# Minibinder replacements against a bacterial MPN domain-containing protein

Target sequence, MPN domain-containing protein: MTEVITSLSEPLSLIRRKLPLRLKVIRPVFETLKVKELPAGYLDEAFTSPRKVAEMLAFLKAESKEYFMALHLDNKNRLLCLDRVSVGSLSASIVHPREVFKSALLSSAAGLVLVHNHPSGQTEPSHEDEEVTTRLVKAGEMLGIHVLDHIILGDGFFSFAEQGLL

Starting binder: REVEVYRVEKGDKTYIILEGGGRELFVIVANRKTDRAHLLLFDDDNDSLRFLQEFPTEDVEFEIDLIRRFF

Backbone model:
């Protein structure tokens, strides 16, 4: 509960400093994507399987650029939203944990599933993929927003969780 | 630049996100169950989350004001 401090004994300059004439308000904006060719109720059911994630994002396998995505999940692992964290080569694009978790906090996510594609078709994680995963897992543990998996899409998929790397 | 403040309620916790003119992101996690709050920082150079301090939840608004004045 935010308490508005109003004291008639306070200097006017202090009151005006705490109550600015202009207030910037930032609201997250969700974008709705058309998702075709999925069964009825598909998005309402839990995302507990890396195969289900790979199926939903299979369109990334054909992309010529690398996309780093985060699925925001509720406490029942149902999808809240999809965050497109970065676009472009991972060697040229840096995934910043602060941006991943700012978005996750704003959506009230309980957990995340990370996904990115390798246009080459290779599914094995790079050293950079392993490093970013470690940083995101550690930050998630501190914030109570658990990174449940990291999935790499190529000719097939690689799941960090299935390989015991989470 | 002004410090932008976001507040999210989730269960017994309030998450307060403070984003200033730099690339630092402060997060206060106030827990109503324990009556404690943690100040955390995503720092620009390290890009990792660090614990800075713990304080009672009654001090959350004071800590927000401090961050807004000096960062």
């Amino acid at each position: 509960m935010t308490e508005v401090i109003t004291s008639l004994s306070e200097p006017l300059s202090l009151i005006r400093r705490k109550l600015p004439l202009r207030l910037k308000v930032i609201r997250p904006v969700f974008e709705t994507l058309k998702v075709k060719e999925l069964p009825a109720g598909y998005l309402d059911e839990a995302f507990t399987s890396p195969r289900k994630v790979a199926e939903m994002l299979a369109f990334l396998k054909a992309e010529s650029k690398e996309y780093f995505m985060a699925l925001h999940l509720d406490n029942k692992n149902r999808l809240l939203c999809l965050d497109r964290v970065s676009v472009g080569s991972l060697s040229a694009s840096i995934v910043h944990p602060r941006e991943v978790f700012k978005s996750a906090l704003l959506s009230s996510a309980a957990g995340l599933v990370l996904v990115h594609n390798h246009p080459s078709g290779q599914t094995e994680p790079s050293h950079e993929d392993e490093e970013v995963t470690t940083r995101l897992v550690k930050a998630g543990e501190m914030l109570g927003i658990h990174v449940l998996d990291h999935i790499i899409l190529g000719d097939g998929f690689f799941s960090f969780a299935e390989q015991g790397l989470l | 630049r002004e410090v932008e403040v976001y507040r999210v309620e989730k269960g017994d916790k309030t998450y307060i996100i403070l984003e200033g003119g730099g690339r630092e992101l402060f997060v206060i996690v106030a827990n109503r169950k324990t009556d404690r709050a943690h100040l955390l920082l995503f720092d620009d150079d390290n890009d990792s989350l660090r614990f800075l301090q713990e304080f009672p939840t009654e001090d959350v608004e004071f800590e927000i004001d401090l961050i807004r004045r000096f960062f």

All structures and outcomes here are computed predictions, not assay measurements.

## 1. K10L + R23P

The starting binder is the first reference. Its Lys10 hydrogen-bonds to the backbone of target Ala109, while its loop residue Arg23 lies against the like-charged target Arg98 and hydrogen-bonds to it through the backbone.

According to the prediction, the candidate binds worse than the reference. It has no reliable pose. Leucine cannot make a side-chain hydrogen bond, which may matter, but the two replacements cannot be separated.

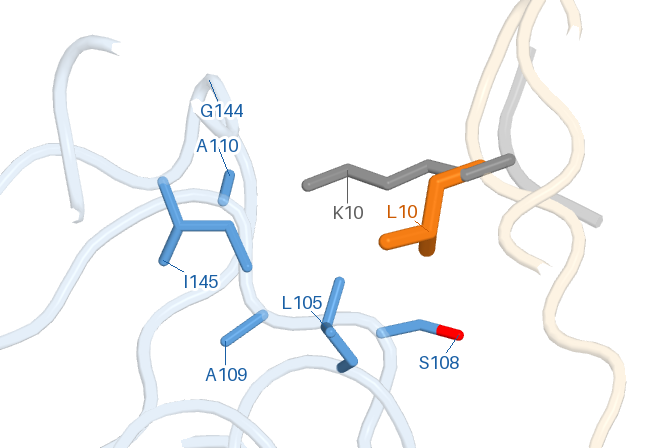
K10L laid onto the reference pose near target Ser108 and Ala109, with the old side chain gray, the new one orange and target residues blue. In every panel, a dashed line is a polar contact in that particular model; the discussion ignores those that don't recur across predictions.

## 2. L25V + E61R

Binder Leu25, on strand 3, rests against target Lys102. Glu61, in the binder's helix, has no lasting target contact.

Predicted affinity is diminished, and the placement is uncertain. Valine's branching close to the backbone may fit poorly, or the charge reversal may disturb the binder itself.

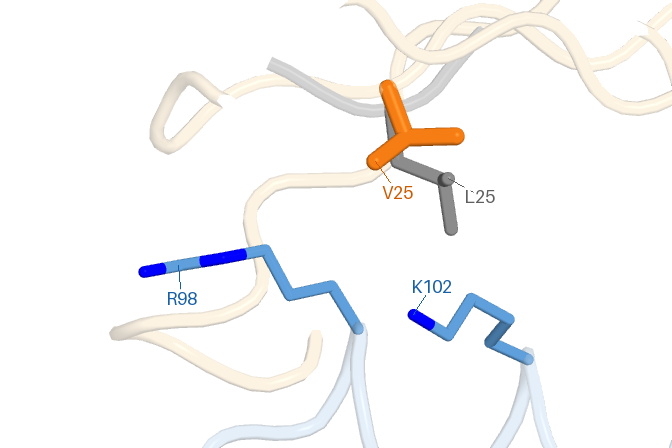
L25V laid onto the reference pose near target Arg98 and Lys102.

## 3. Y15I + L40T + F42W

Binder Tyr15 contacts target Leu105 and hydrogen-bonds to the backbone of target Leu143. On the binder's strand 4, Leu40 grazes target Met142 and Leu143, and Phe42 covers target Pro97, Arg98, Phe101, Ala139 and Leu143.

The combination is predicted to reduce affinity, and no dependable complex emerges. Losing a hydroxyl, adding polarity and enlarging a ring could each upset this largely hydrophobic patch.

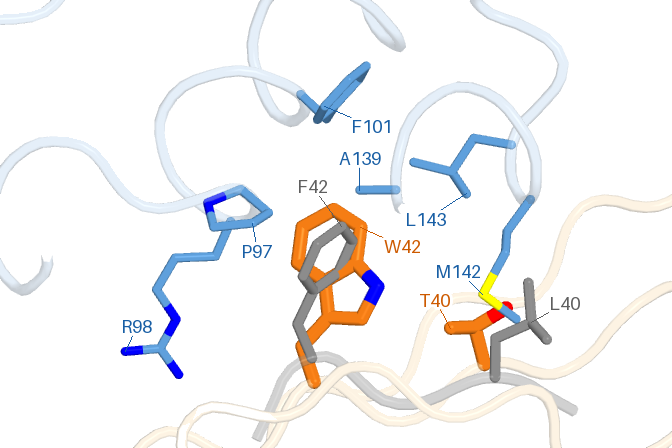
F42W and L40T with target Pro97, Phe101, Met142 and Leu143.

## 4. R23Y + L25V

Binder Arg23 sits against target Arg98, and binder Leu25 against target Lys102.

The pair appears unfavorable to modelled binding and leaves the pose unresolved. Removing the like charge is evidently not enough in this combination. Valine at 25 is shared with candidate 2, making it a suspect.

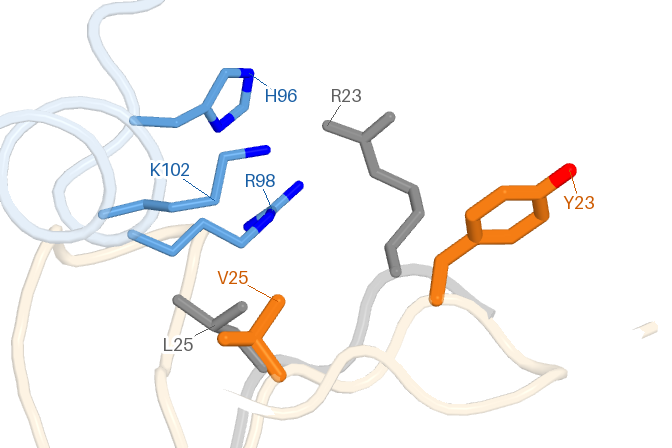
L25V and R23Y laid onto the reference pose near target His96, Arg98 and Lys102.

## 5. E24L + D47S

Binder Glu24 has no stable target contact. Asp47, on the binder's strand 5, hydrogen-bonds to target His96, touches Pro97 and forms a salt bridge with Arg98.

Set against the reference, this candidate is a stronger predicted binder, and both replacements carry forward. The pose shifts: Ser47 meets target Arg135, and Leu24 makes no steady contact. Binder Val8 loses target Leu106, and binder Phe42 loses target Ala139. The smaller serine may permit better seating, though the contacts alone do not explain the gain.

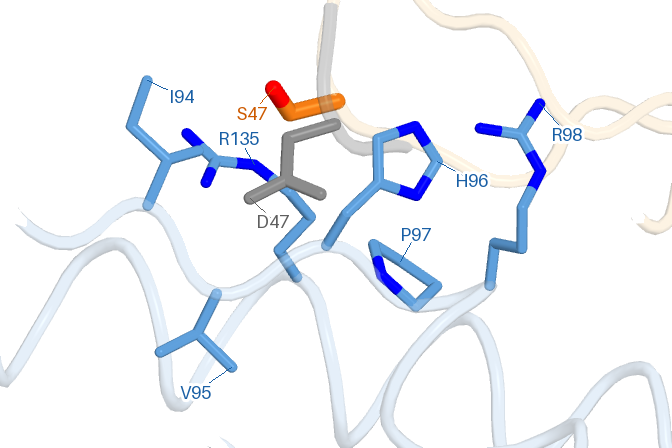
D47S with target His96, Pro97, Arg98 and Arg135.

## 6. V8S + Y15W

Binder Val8, on strand 1, brushes target Leu105 and Ser108. Binder Tyr15 contacts target Leu105 and the backbone of Leu143.

In the model, the candidate performs far worse than the reference and finds no convincing pose. Tryptophan, like isoleucine earlier, lacks tyrosine's hydroxyl, and serine offers a leucine surface little. Either could contribute.

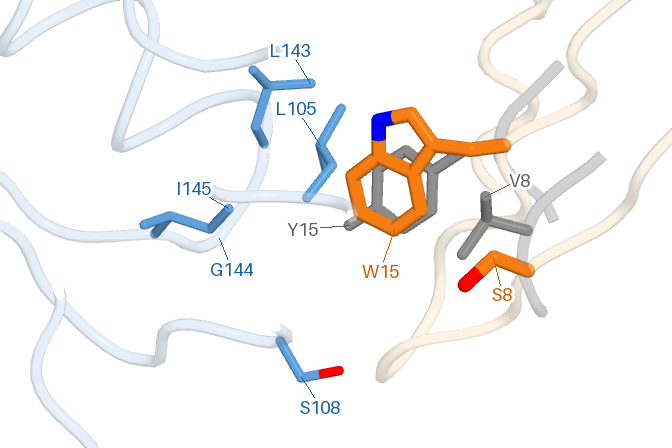
Y15W and V8S with target Leu105, Ser108 and Leu143.

## 7. K10N + R23P + L25A

Binder Lys10 hydrogen-bonds to the backbone of target Ala109 and touches Ala110. Binder Arg23 remains near target Arg98, while binder Leu25 now has no steady contact.

According to the prediction, the candidate binds far better, and it becomes the reference. Asn10 hydrogen-bonds to the backbone of target Ser108. Pro23 only skims target Arg98, which Ala25 now contacts. Binder Tyr6 gains target Lys102, and binder Val8 gains target Leu105 and Leu106.

Less bulk and less positive charge beside target Arg98 may let the sheet settle closer. R23P also appears in the weaker candidate 1, so it does not guarantee a gain.

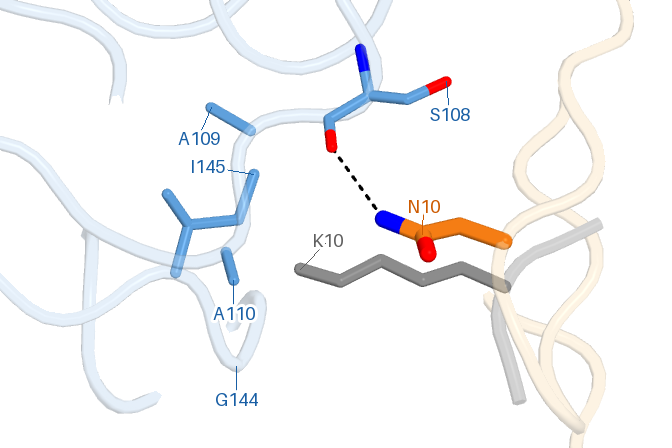
K10N with target Ser108, Ala109 and Ala110.

## 8. Y6K + P23R + S47N

Binder Tyr6 lies against target Ile26, Lys102 and Leu106. Binder Pro23 skims target Arg98, and binder Ser47 hydrogen-bonds to target His96 and touches Arg135.

Predicted affinity falls sharply, with no trustworthy pose. Positive charges introduced near target Lys102 and Arg98 plausibly cause repulsion, and asparagine may contribute too.

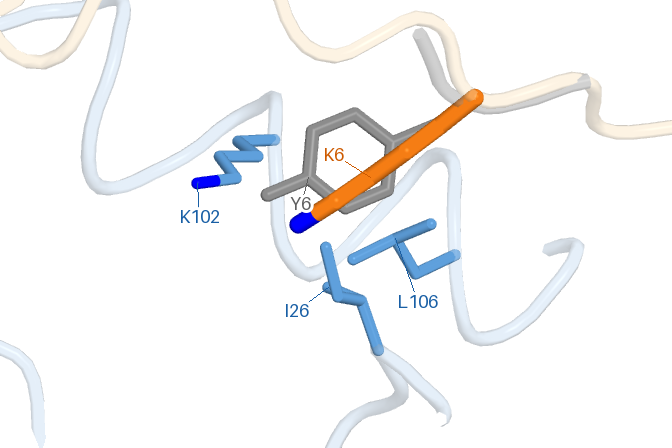
Y6K laid onto the reference pose near target Ile26, Lys102 and Leu106.

## 9. N10K + P23K + S47N

Binder Asn10 hydrogen-bonds to the backbone of target Ser108. Binder Pro23 is at the edge of target Arg98, and binder Ser47 contacts target His96 and Arg135.

The set is predicted to be strongly affinity-reducing. Lys10 bonds to the backbone of target Ala109, Lys23 grazes target Arg98, and Asn47 keeps serine's contacts. However, the pose shifts, separating binder Leu40 from target Leu143 and binder Asp44 from packing against target Arg98. The added charge or bulk may unseat the sheet.

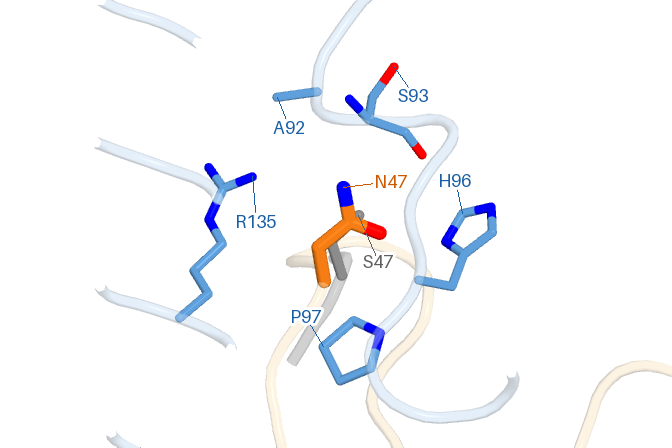
S47N with target His96, Pro97 and Arg135, with the old binder laid onto the new pose.

## 10. Y6R + S47N + L49A

Binder Tyr6 contacts target Ile26, Lys102 and Leu106, and binder Ser47 contacts target His96 and Arg135. Binder Leu49 nestles against target Ala139, Met142 and Leu143.

These replacements appear highly unfavorable to modelled binding, and the placement is unreliable. Alanine probably leaves hydrophobic surface uncovered, while arginine again puts a positive charge near target Lys102.

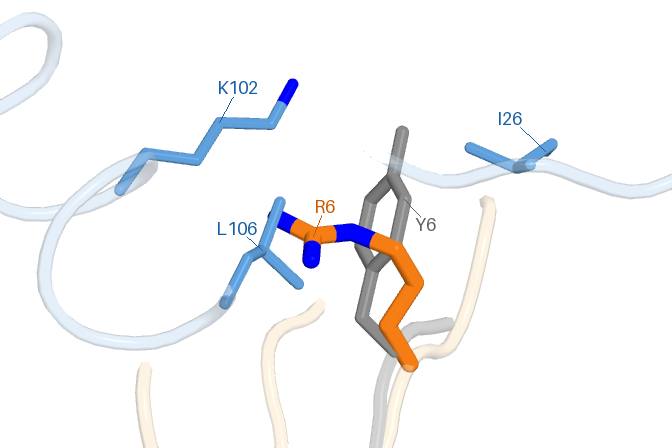
Y6R laid onto the reference pose near target Ile26, Lys102 and Leu106.

## 11. F42Y + F51M

Binder Phe42 sits against target Pro97, Arg98 and Phe101. Binder Phe51 makes only glancing contact with target Met142.

The candidate is a much weaker predicted binder than the reference, with no settled pose. The site around position 42 may not accommodate an extra hydroxyl, although methionine could also alter the binder's own packing.

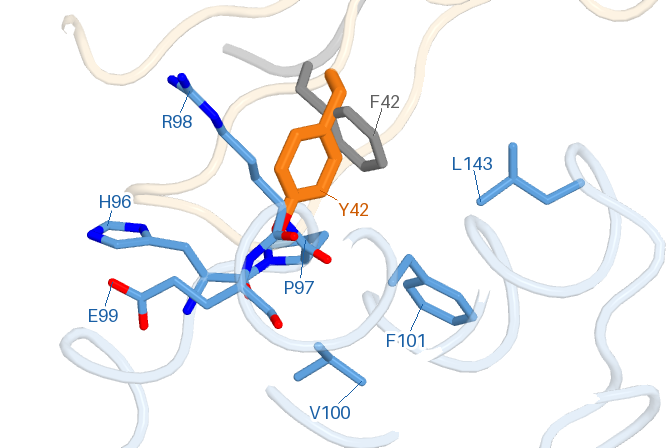
F42Y laid onto the reference pose near target Pro97, Arg98 and Phe101.

## 12. L40R + D44E

Binder Leu40 contacts target Met142 and Leu143. The binder's loop residue Asp44 makes a backbone hydrogen bond to target His96 and a salt bridge with Arg98, resting against both.

The modelled candidate performs far worse and cannot be placed with confidence. Arginine brings charge to a hydrophobic patch, and glutamate's extra length may misalign the salt bridge.

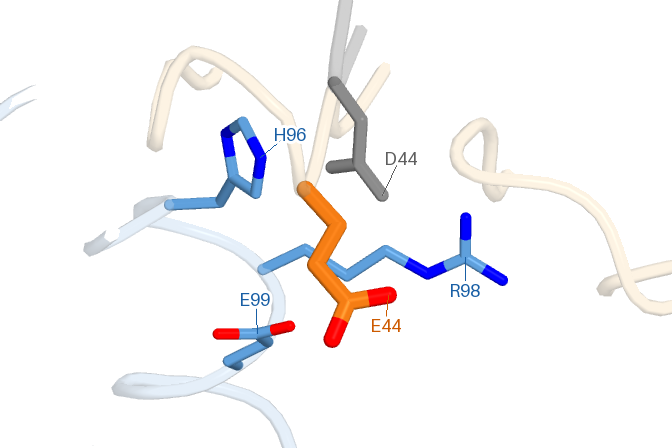
D44E laid onto the reference pose near target His96 and Arg98.

## 13. N10L + S47N

Binder Asn10 hydrogen-bonds to the backbone of target Ser108, and binder Ser47 to target His96 while touching Arg135.

According to the prediction, binding is far worse, and no clear pose forms. Leucine at 10 has now appeared in two weaker candidates and asparagine at 47 in four. Both sites may prefer compact polar residues, but neither replacement is tested alone.

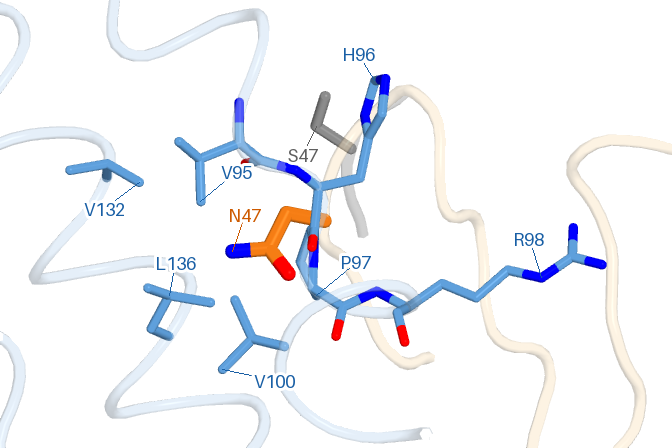
S47N laid onto the reference pose near target His96, Pro97 and Arg98.

## 14. I17L + L66R

Binder Ile17, on strand 2, touches target Leu105. Leu66, in the binder's helix, has no persistent target contact.

Predicted affinity improves, and the candidate becomes the reference. Leu17 contacts target Lys102 instead, Arg66 makes no steady contact, and binder Glu4 loses its packing with target Ile26. Leucine's shape may suit the hydrocarbon stem of the lysine, though an indirect effect of Arg66 is possible.

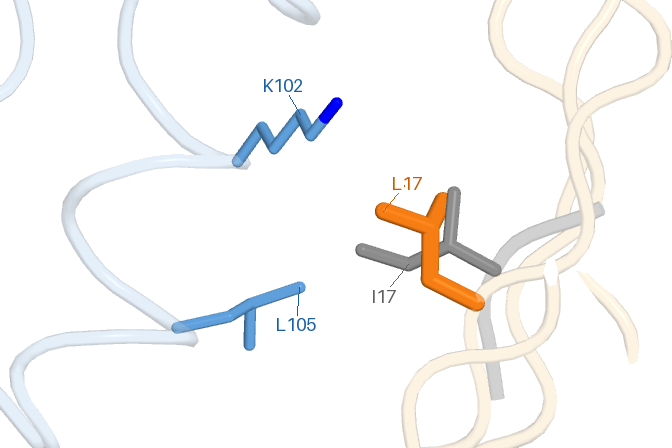
I17L with target Lys102 and Leu105.

## 15. E4V + F42I + L49F

Binder Glu4 grazes target Lys24. Binder Phe42 contacts target Pro97, Arg98 and Phe101, and binder Leu49 contacts target Ala139, Met142 and Leu143.

The combination is computed to reduce affinity greatly. Val4 has no steady contact, and Ile42 keeps only target Arg98. Phe49 spreads over target Pro97, Arg98, Phe101, Ala139 and Leu143, and binder Val27 gains target Leu143.

Meanwhile, binder Glu19 and Ala25 stop packing against target Arg98, and binder Asp44 loses its backbone bond to target His96. Relocating the ring seems to cover the hydrophobic patch at the expense of neighboring contacts.

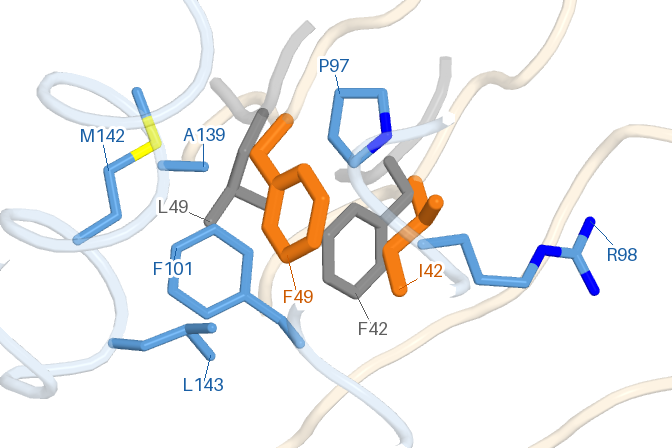
L49F and F42I with target Pro97, Arg98, Phe101 and Leu143.

## 16. N10T + G22D

Binder Asn10 hydrogen-bonds to the backbone of target Ser108. Gly22, in a binder loop, makes a backbone hydrogen bond to target Arg98.

The pair seems unfavorable to predicted binding. Thr10 touches target Ser108 without the hydrogen bond, Asp22 keeps the backbone bond, and binder Tyr15 gains target Ile145. Aspartate forms no salt bridge and may strain a loop suited to glycine, though the contacts leave the cause open.

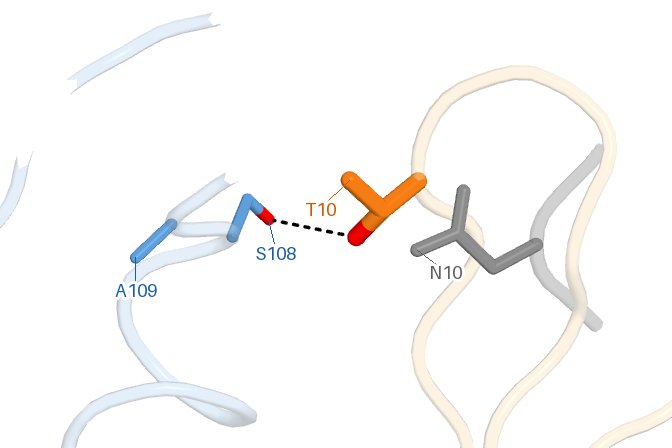
N10T with target Ser108 and Ala109.

## 17. N10S + V27I

Binder Asn10 contacts and hydrogen-bonds to target Ser108. Binder Val27, on strand 3, only just reaches target Leu143.

The candidate is a roughly equivalent predicted binder, so the reference stays. Ser10 has no steady contact, Ile27 packs against target Leu143, and binder Tyr6 loses target Leu106. Either the hydrogen bond at 10 is dispensable or the added packing offsets its loss.

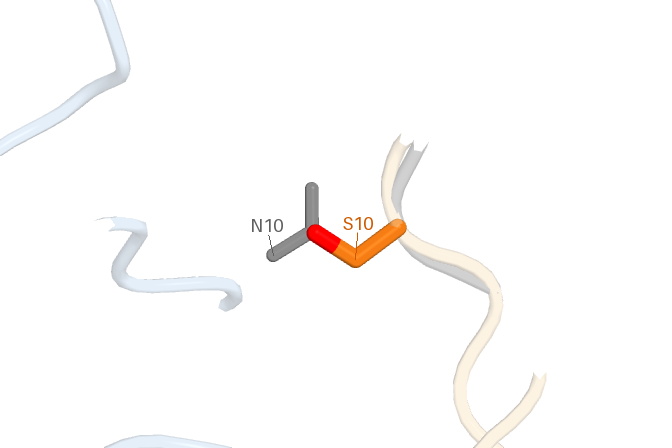
N10S with the old binder laid onto the new pose and no target residue near enough to draw.

## 18. V8I + R50V

Binder Val8 rests against target Leu105 and Leu106, and binder Arg50 brushes target Met142.

In the model, the candidate performs on par with the reference, which is kept. Both new residues repeat the old contacts. Position 8 apparently has room for another carbon, and position 50 seems peripheral.

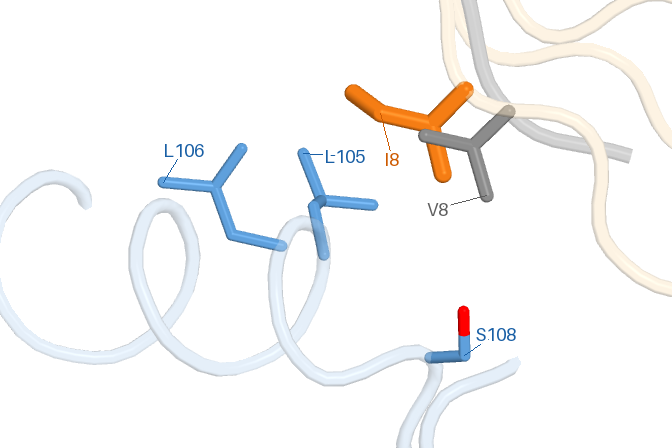
V8I with target Leu105, Leu106 and Ser108.

## 19. Y6L + R50H

Binder Tyr6 hydrogen-bonds to target Lys102 and lies against it and Leu106. Binder Arg50 is at the fringe of target Met142.

According to the prediction, binding is about the same, and the reference stays. Leu6 retains only target Leu106, and His50 still grazes target Met142. Binder Glu19 loses packing with target Arg98 and Lys102, as does binder Phe42 with target Phe101. Hydrophobic contact at 6 may suffice, though it is unclear why these losses cost so little.

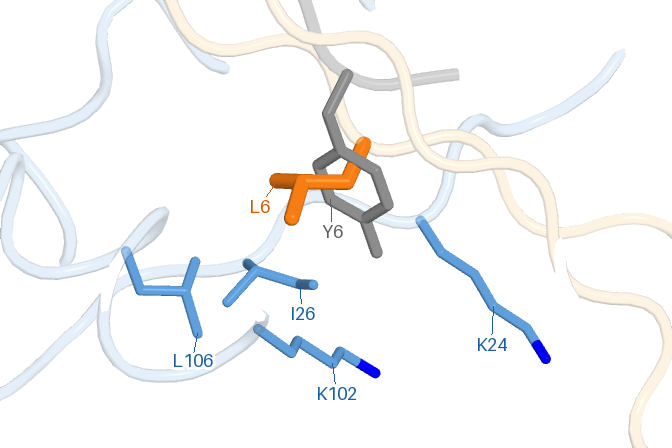
Y6L with target Ile26, Lys102 and Leu106.

## The best design and what the target favors

The best design is candidate 14, carrying K10N + I17L + R23P + E24L + L25A + D47S + L66R. It is predicted to bind far better than the starting binder, with a confidently modelled interface.

Its sequence: REVEVYRVENGDKTYILLEGGGPLAFVIVANRKTDRAHLLLFDDDNSSLRFLQEFPTEDVEFEIDRIRRFF

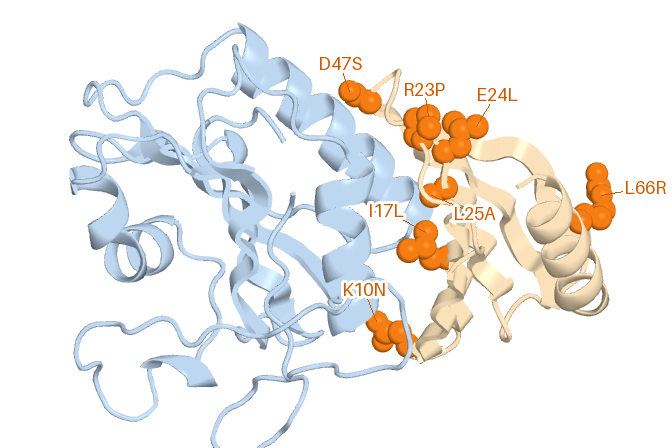
The whole final complex, with the target pale blue, the binder pale orange and side chains that differ from the start as orange spheres.

Every candidate combines replacements, so preferences at single positions are inferences. The predictions favor a sheet that lays hydrophobic side chains across the target's helices. Binder Phe42 covers target Pro97, Arg98 and Phe101, while binder Leu40 and Leu49 cover target Met142 and Leu143. Binder Tyr15 contacts target Leu105 and hydrogen-bonds to the backbone of Leu143. Every candidate altering one of these four binder positions fares worse. Nearby, the binder does well with tyrosine or leucine at 6, valine or isoleucine at 8, and leucine at 17.

Around target Arg98 and Lys102, the predictions favor acidic partners and compact neighbors. Binder Glu19 forms salt bridges with both, and binder Asp44 with target Arg98, alongside binder Gly22, Pro23 and Ala25. Small polar residues suit the edges: binder Ser47 by target His96 and Arg135, and binder Asn10 by target Ser108, with serine tolerated at 10 when paired with V27I.

In the binder, the predictions argue against positive charge at 6, 23 or 40, leucine at 10, valine at 25, asparagine at 47, and resizing the side chains at 42 and 49.